The target is a DUF1934 domain-containing protein from Veillonella.

Target sequence: MEQIKRKDETLYIGSDWSRVYEIKGMDLKDATAICKFRDTNDTLLIEAECTIQDNRIYLTVKSALSLKIPRGVKQGKYDIFLIGNTYTYKIMMGSITFIPDVSMH

Starting minibinder: SPTETLMLSPQMRFGIIAQSLQKLREALAAGESAYAKKTVFPILSLLISIAKDFPDDPGARRETRKKYNQLQEAVKDDPELARIAEENRAAVLN

Computed backbone of the complex, before any changes:
Amino acid sequence: MEQIKRKDETLYIGSDWSRVYEIKGMDLKDATAICKFRDTNDTLLIEAECTIQDNRIYLTVKSALSLKIPRGVKQGKYDIFLIGNTYTYKIMMGSITFIPDVSMH
Amino acid sequence: SPTETLMLSPQMRFGIIAQSLQKLREALAAGESAYAKKTVFPILSLLISIAKDFPDDPGARRETRKKYNQLQEAVKDDPELARIAEENRAAVLN
Repeated sequence: MEQIKRKDETLYIGSDWSRVYEIKGMDLKDATAICKFRDTNDTLLIEAECTIQDNRIYLTVKSALSLKIPRGVKQGKYDIFLIGNTYTYKIMMGSITFIPDVSMH
Repeated sequence: SPTETLMLSPQMRFGIIAQSLQKLREALAAGESAYAKKTVFPILSLLISIAKDFPDDPGARRETRKKYNQLQEAVKDDPELARIAEENRAAVLN
């Protein structure tokens, strides 16, 4: 049985959101990452920009993208998949809380 | 948030190895020797990384031997890949 890291997150709408994960134990050459955010009804909200460099996964949601999250959505879920030439693996998952802005609408 | 280091667990590495072994078997069945060769080295690299990172974990050592034996069985009829697996046996099973 595979252990998936669970980590709950918070995203402040209207601000940049970024995370960097350095992977130990495997070379990420030619791998890609996918990170999607959905509401509690499984509707896609946004997708983070994911890049991989130097065995690090960079995830970014720019402030402008976060403003596309519907204002009534306060809670959701996300996961991160790592996709290599011979594998597809969920490496992280969790809930996410969306904190609405006051000034950016 | 700051940079976070994610040390991949043995279970995750074995899961990736299992998927890679399945792809290796499919490639060999399809006669795709170049793709099969590209698949063998990452499997060996992951097995070696588990041996290095978890040397005192008896469960990880047992599973490493099991996966290595599965690799040897998968490549047994390809002389070049069988040689590559055998050349790395000591590094995997030390």

All structures and outcomes described here were computed rather than measured.

## Variant 1: Y35F

Y35F moved predicted binding upward. In the binder's second helix, Y35 had hydrogen-bonded to the backbone of target N85, whereas F35, lacking the hydroxyl, rested against target T86. Nonpolar contact apparently suited this loop better. Y35F joined the baseline.

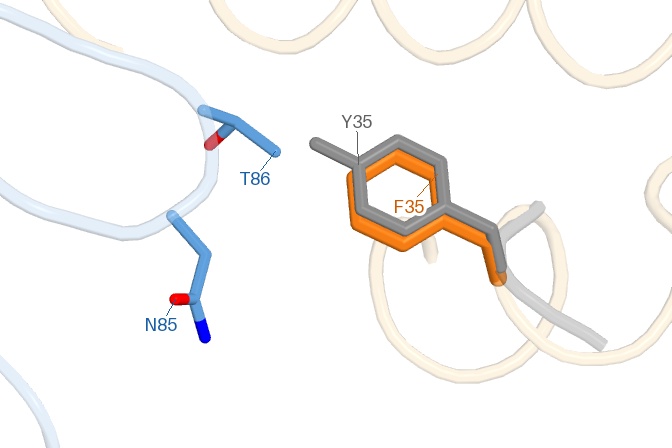
Y35F beside target N85 and T86, with the old side chain gray, the new one orange and target residues blue. Throughout, dashed lines are the polar contacts of just the one model drawn; the text follows the consensus of the predictions, so the two can differ.

## Variant 2: T5V

For T5V, predicted affinity held steady. Threonine and valine have similar shapes, and both lay against target K24 from the binder's strand, suggesting that the hydroxyl added little. The baseline was unchanged.

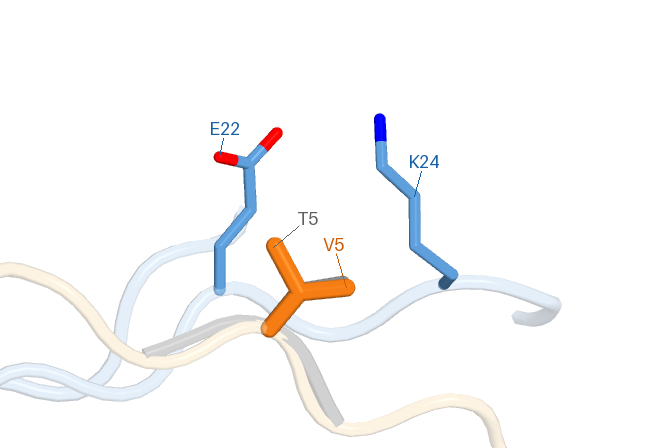
T5V with target E22 and K24.

## Variant 3: R13T+G15V

R13T+G15V left modelled affinity far below the baseline. In the first helix, T13 lost the arginine's contact with target G25, while V15 pressed against target Y89, which glycine had only grazed. Binder M12 also lost target I91, and F35 lost target T86. Either substitution could have been responsible, and neither was kept.

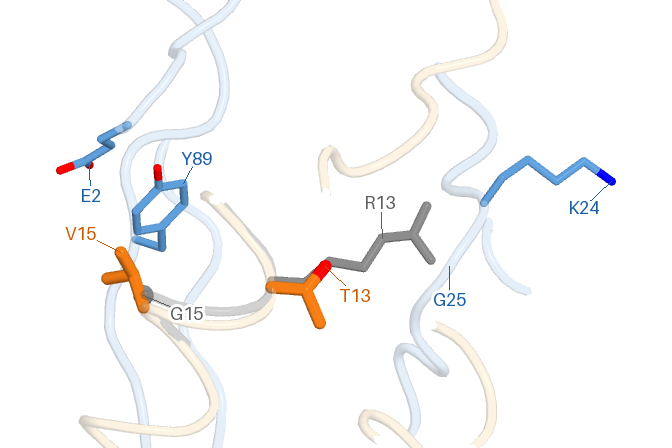
R13T+G15V with target K24, G25 and Y89.

## Variant 4: S9P

With S9P, the binder was predicted to bind about as well as the baseline. Both residues only brushed target Q3 from the loop after the binder's strand, so little seemed to depend on this side chain. The baseline stood.

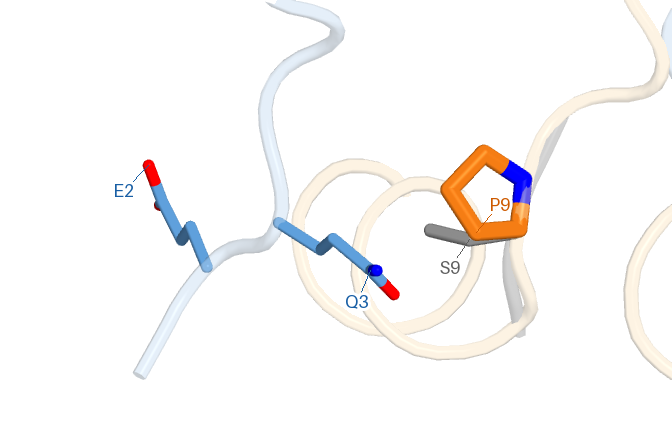
S9P near target E2 and Q3.

## Variant 5: M12W+S20Q+L46M

The binder bearing M12W+S20Q+L46M was predicted to engage the target far less tightly. In the first helix, W12 retained contact with target Y89 and I91 and added a hydrogen bond to the backbone of target Q3. Q20 still hydrogen-bonded to target T86, and M46, in the second helix, still met target M26. The contacts did not explain why this set failed.

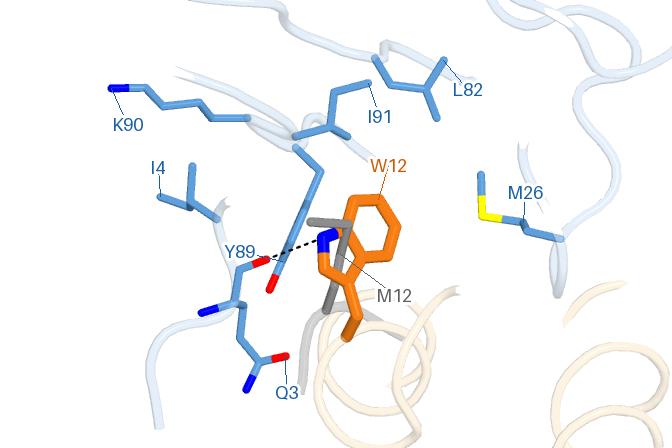
M12W with target Q3, Y89 and I91.

## Variant 6: L46M

L46M alone made no real difference to predicted complex formation and was not adopted. Methionine, also long and hydrophobic, met target M26 as leucine had. This pointed to M12W, S20Q or the combination as the previous variant's problem.

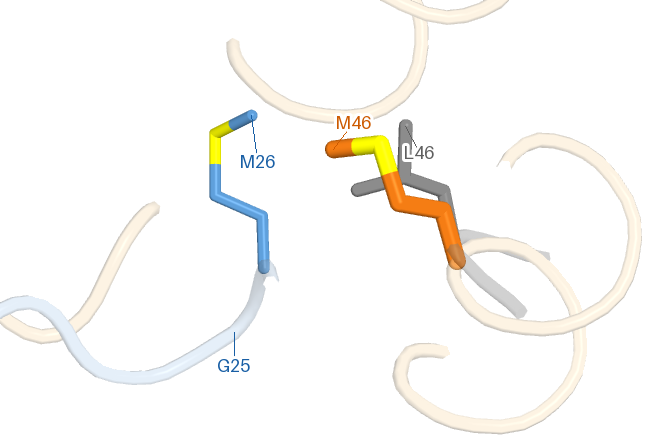
L46M with target G25 and M26.

## Variant 7: R13Q

R13Q sent predicted binding sharply downward. Glutamine stayed against target G25 and even hydrogen-bonded to its backbone, but binder S49 lost its own bond to that backbone, and the salt bridge from binder E4 to target K5 disappeared. Arginine's length or charge may have helped position the wider interface, so it stayed.

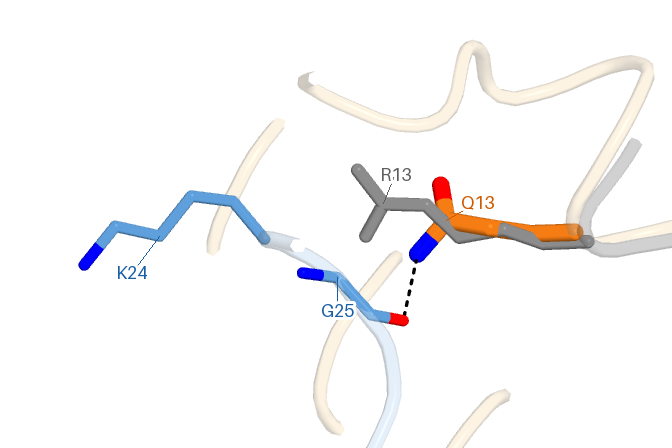
R13Q with target K24 and G25.

## Variant 8: T3V+S33P

For T3V+S33P, computed affinity stayed about level. Near the binder's N-terminus, V3 kept contact with target V20 and E22 and also reached target R56, while position 33, in the second helix, made no lasting contact either way. Binder S1 gained a hydrogen bond to target S18, but binder E4 lost its salt bridge to target K5, perhaps offsetting it. The baseline was retained.

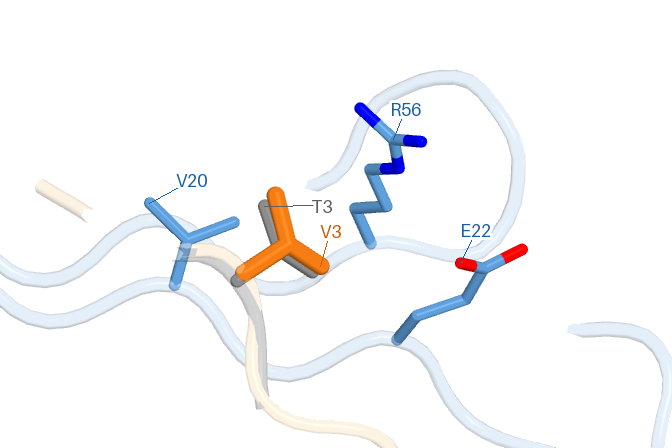
T3V with target V20, E22 and R56.

## Variant 9: R13Q+Q19Y

R13Q+Q19Y greatly diminished predicted affinity and was dropped. In the first helix, Q19 had lain against target Y87 and hydrogen-bonded to the backbone of target T88, but the variant could not be placed reliably on the target. Since R13Q was already damaging alone, the tyrosine's share was unclear.

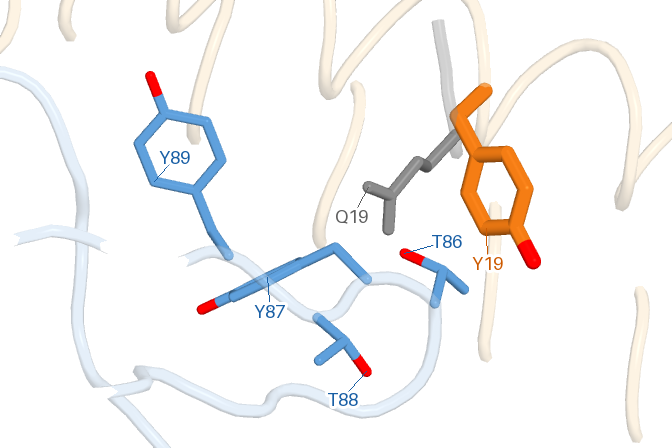
Q19Y with target Y87 and T88.

## Variant 10: R13E

With R13E, the binder was predicted to bind far more loosely, and no dependable arrangement of the complex emerged. Reversing the charge near target K24 might have seemed attractive, yet glutamate, like glutamine, was a poor stand-in for the long, positive side chain against target G25. R13 remained.

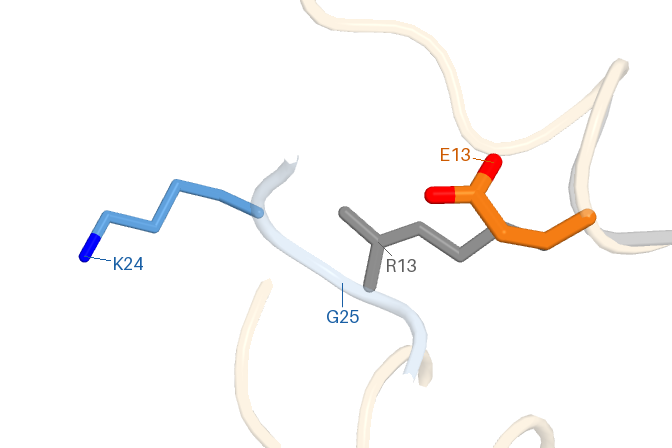
R13E laid onto the earlier design's pose, with target K24 and G25.

## Variant 11: L6F+E32Q

The binder bearing L6F+E32Q was predicted to engage the target more tightly than the baseline. F6 preserved the strand's backbone hydrogen bonds to target E22 and K24 and its contacts with target K5, I23 and M92, while trading target Y21 for I91. Loop position 32 had no lasting contact before or after. The larger ring plausibly filled this hydrophobic patch better, although it was not tested alone. Both substitutions entered the baseline.

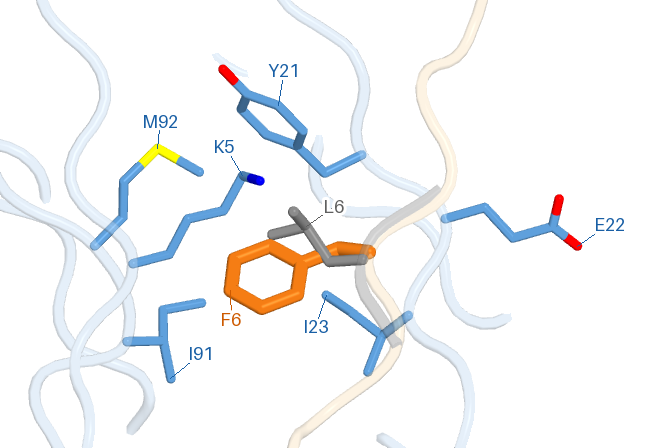
L6F with target K5, I23, I91 and M92.

## Variant 12: I16L+L46I

I16L+L46I brought a loss in predicted complex formation and was discarded. L16, in the first helix, still touched target M26, Y87 and Y89, and I46 still touched target M26, but binder M12 slipped away from target I4 and K5. These swaps only moved a side-chain branch, suggesting that shape mattered around target M26.

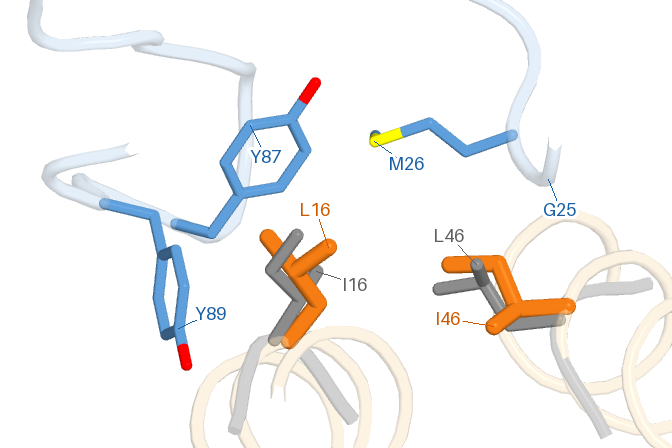
I16L+L46I with target M26, Y87 and Y89.

## Variant 13: T3V+T5V+S9P

T3V+T5V+S9P shifted predicted binding upward. V3 again reached target R56, V5 stayed against target K24, and P9 only skimmed target Q3. Binder S1 gained contact with target S18, including a hydrogen bond to its backbone, and binder E4 recovered its salt bridge to target K5, although binder M12 lost target Q3, I4 and K5.

Each substitution had appeared in a neutral variant before, so small effects may have added up or depended on the newer baseline. Valine's preference for strands and proline's rigidity could have steadied this segment. All three were carried forward.

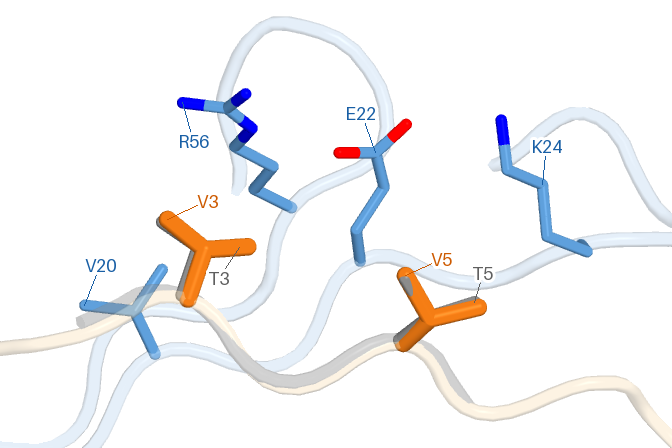
T3V+T5V with target V20, E22, K24 and R56.

## Variant 14: S1A

For S1A, predicted affinity was essentially unchanged. Alanine still touched target S18 but lost the hydrogen bonds to it, suggesting that these bonds at the chain's tip were worth little. The baseline kept S1.

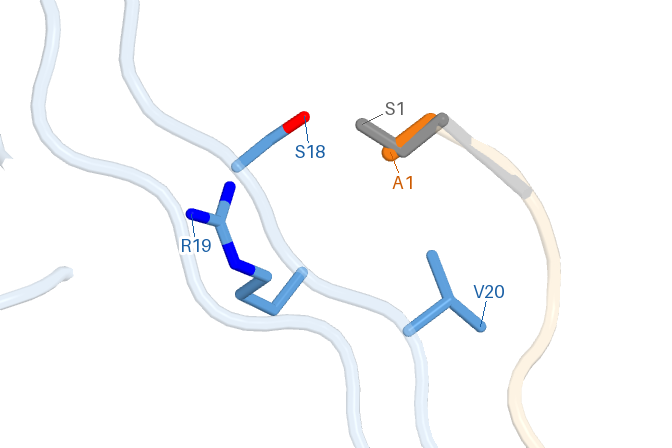
S1A with target S18, R19 and V20.

## Variant 15: F6R

F6R lowered modelled affinity relative to the baseline and was rejected. Arginine kept the backbone pairing but lost target I23 and I91, and it brought positive charge close to target K5 and K7. Binder E4 also lost its salt bridge to target K5. Poorer hydrophobic contact and repulsion probably both contributed.

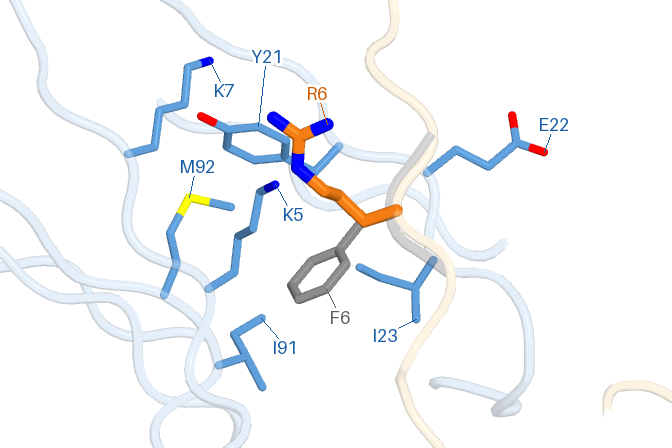
F6R with target K5, K7, I23 and I91.

## Variant 16: P9V+Q19Y+S20L

With P9V+Q19Y+S20L, the binder was predicted to bind much more weakly. V9 remained at the fringe, near target Q3. Y19 and L20 touched target Y87 and T86, respectively, but gave up the hydrogen bonds to the target's T88 backbone and T86. Binder K23 and T39 also lost target T86. The bulkier pair may have displaced this loop, though no substitution was isolated. None was kept.

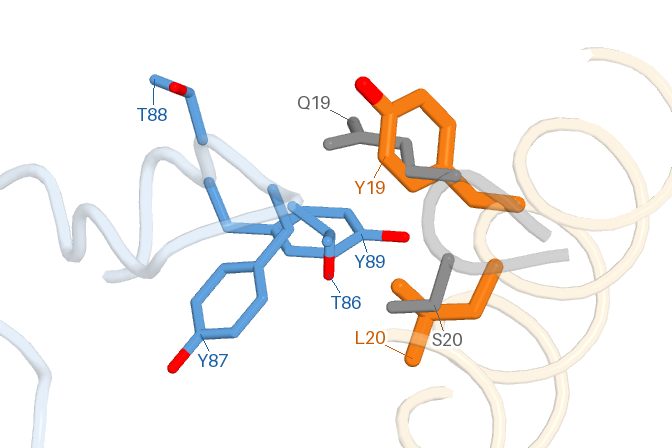
Q19Y+S20L with target T86, Y87 and T88.

## Variant 17: F6E

The binder bearing F6E was predicted to engage the target far less tightly and was set aside. Glutamate kept the backbone pairing and formed a salt bridge with target K5, but lost target I23, I91 and M92. With both charges faring poorly here, hydrophobic contact seemed to matter more than charge pairing.

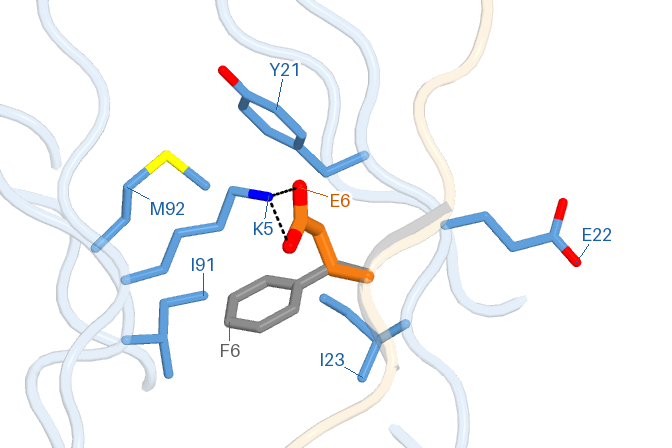
F6E with target K5, I23, I91 and M92.

## Variant 18: F6L+L46V

F6L+L46V meant a loss in predicted complex formation, and the baseline stood. L6 retained target K5, I23 and M92 but no longer reached I91, while the shorter V46 only grazed target M26. Both substitutions removed hydrophobic bulk, so either could have contributed.

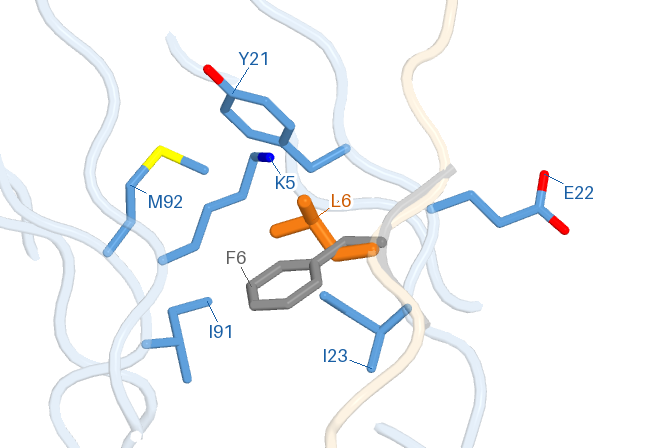
F6L with target I23, I91 and M92.

## Variant 19: L8W

L8W drove predicted binding steeply downward and was not kept. Just past the binder's strand, tryptophan retained leucine's contacts with target I23 and M26 and the backbone bond to target K24, and added target L82 and I91. However, binder F6 lost target I91, suggesting that the large ring crowded its neighbor.

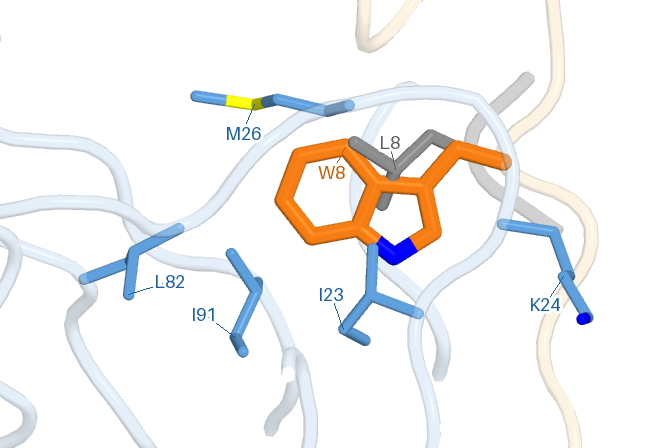
L8W with target I23, M26, L82 and I91.

## What the target wants

The best design was variant 13, carrying T3V+T5V+L6F+S9P+E32Q+Y35F, and its predicted binding was far better than that of the starting design.

Final sequence: SPVEVFMLPPQMRFGIIAQSLQKLREALAAGQSAFAKKTVFPILSLLISIAKDFPDDPGARRETRKKYNQLQEAVKDDPELARIAEENRAAVLN

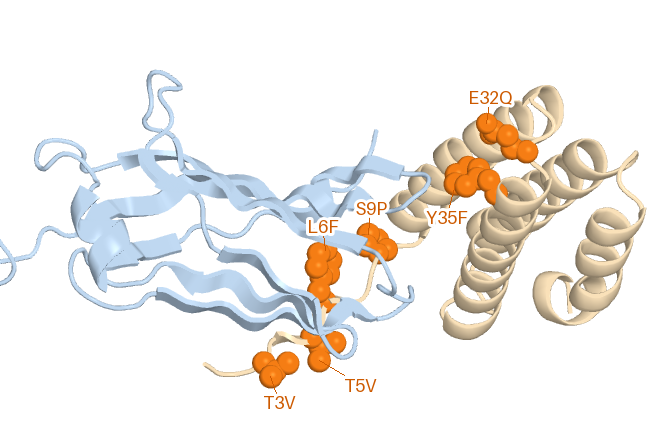
The final complex, with the target pale blue, the binder pale orange and side chains that differ from the start as orange spheres.

The predictions favored a binder strand whose backbone paired, through E4, F6 and L8, with target V20, E22 and K24, while binder E4 formed salt bridges with target K5 and K7. Around this strand, they favored fitted hydrophobic side chains: phenylalanine at 6 against target I23, I91 and M92, leucine at 8 against target I23 and M26, and leucine or methionine at 46 against target M26. Binder M12 and I16 covered target Y89 and its neighbors, though both were changed only in combinations.

Arginine was favored at binder position 13, beside target G25. Along target residues 86 to 88, the best design paired the hydrogen-bonding Q19 and S20 with the nonpolar F35. Binder positions 1, 3, 5 and 9 were more tolerant, with V3, V5 and P9 helping as a set.

The predictions argued against charge at binder position 6, tryptophan at 8 and replacing R13, and less conclusively against extra bulk at 12, 19 and 20. A new hydrogen bond or salt bridge was no guarantee of a predicted gain, especially when established contacts were lost.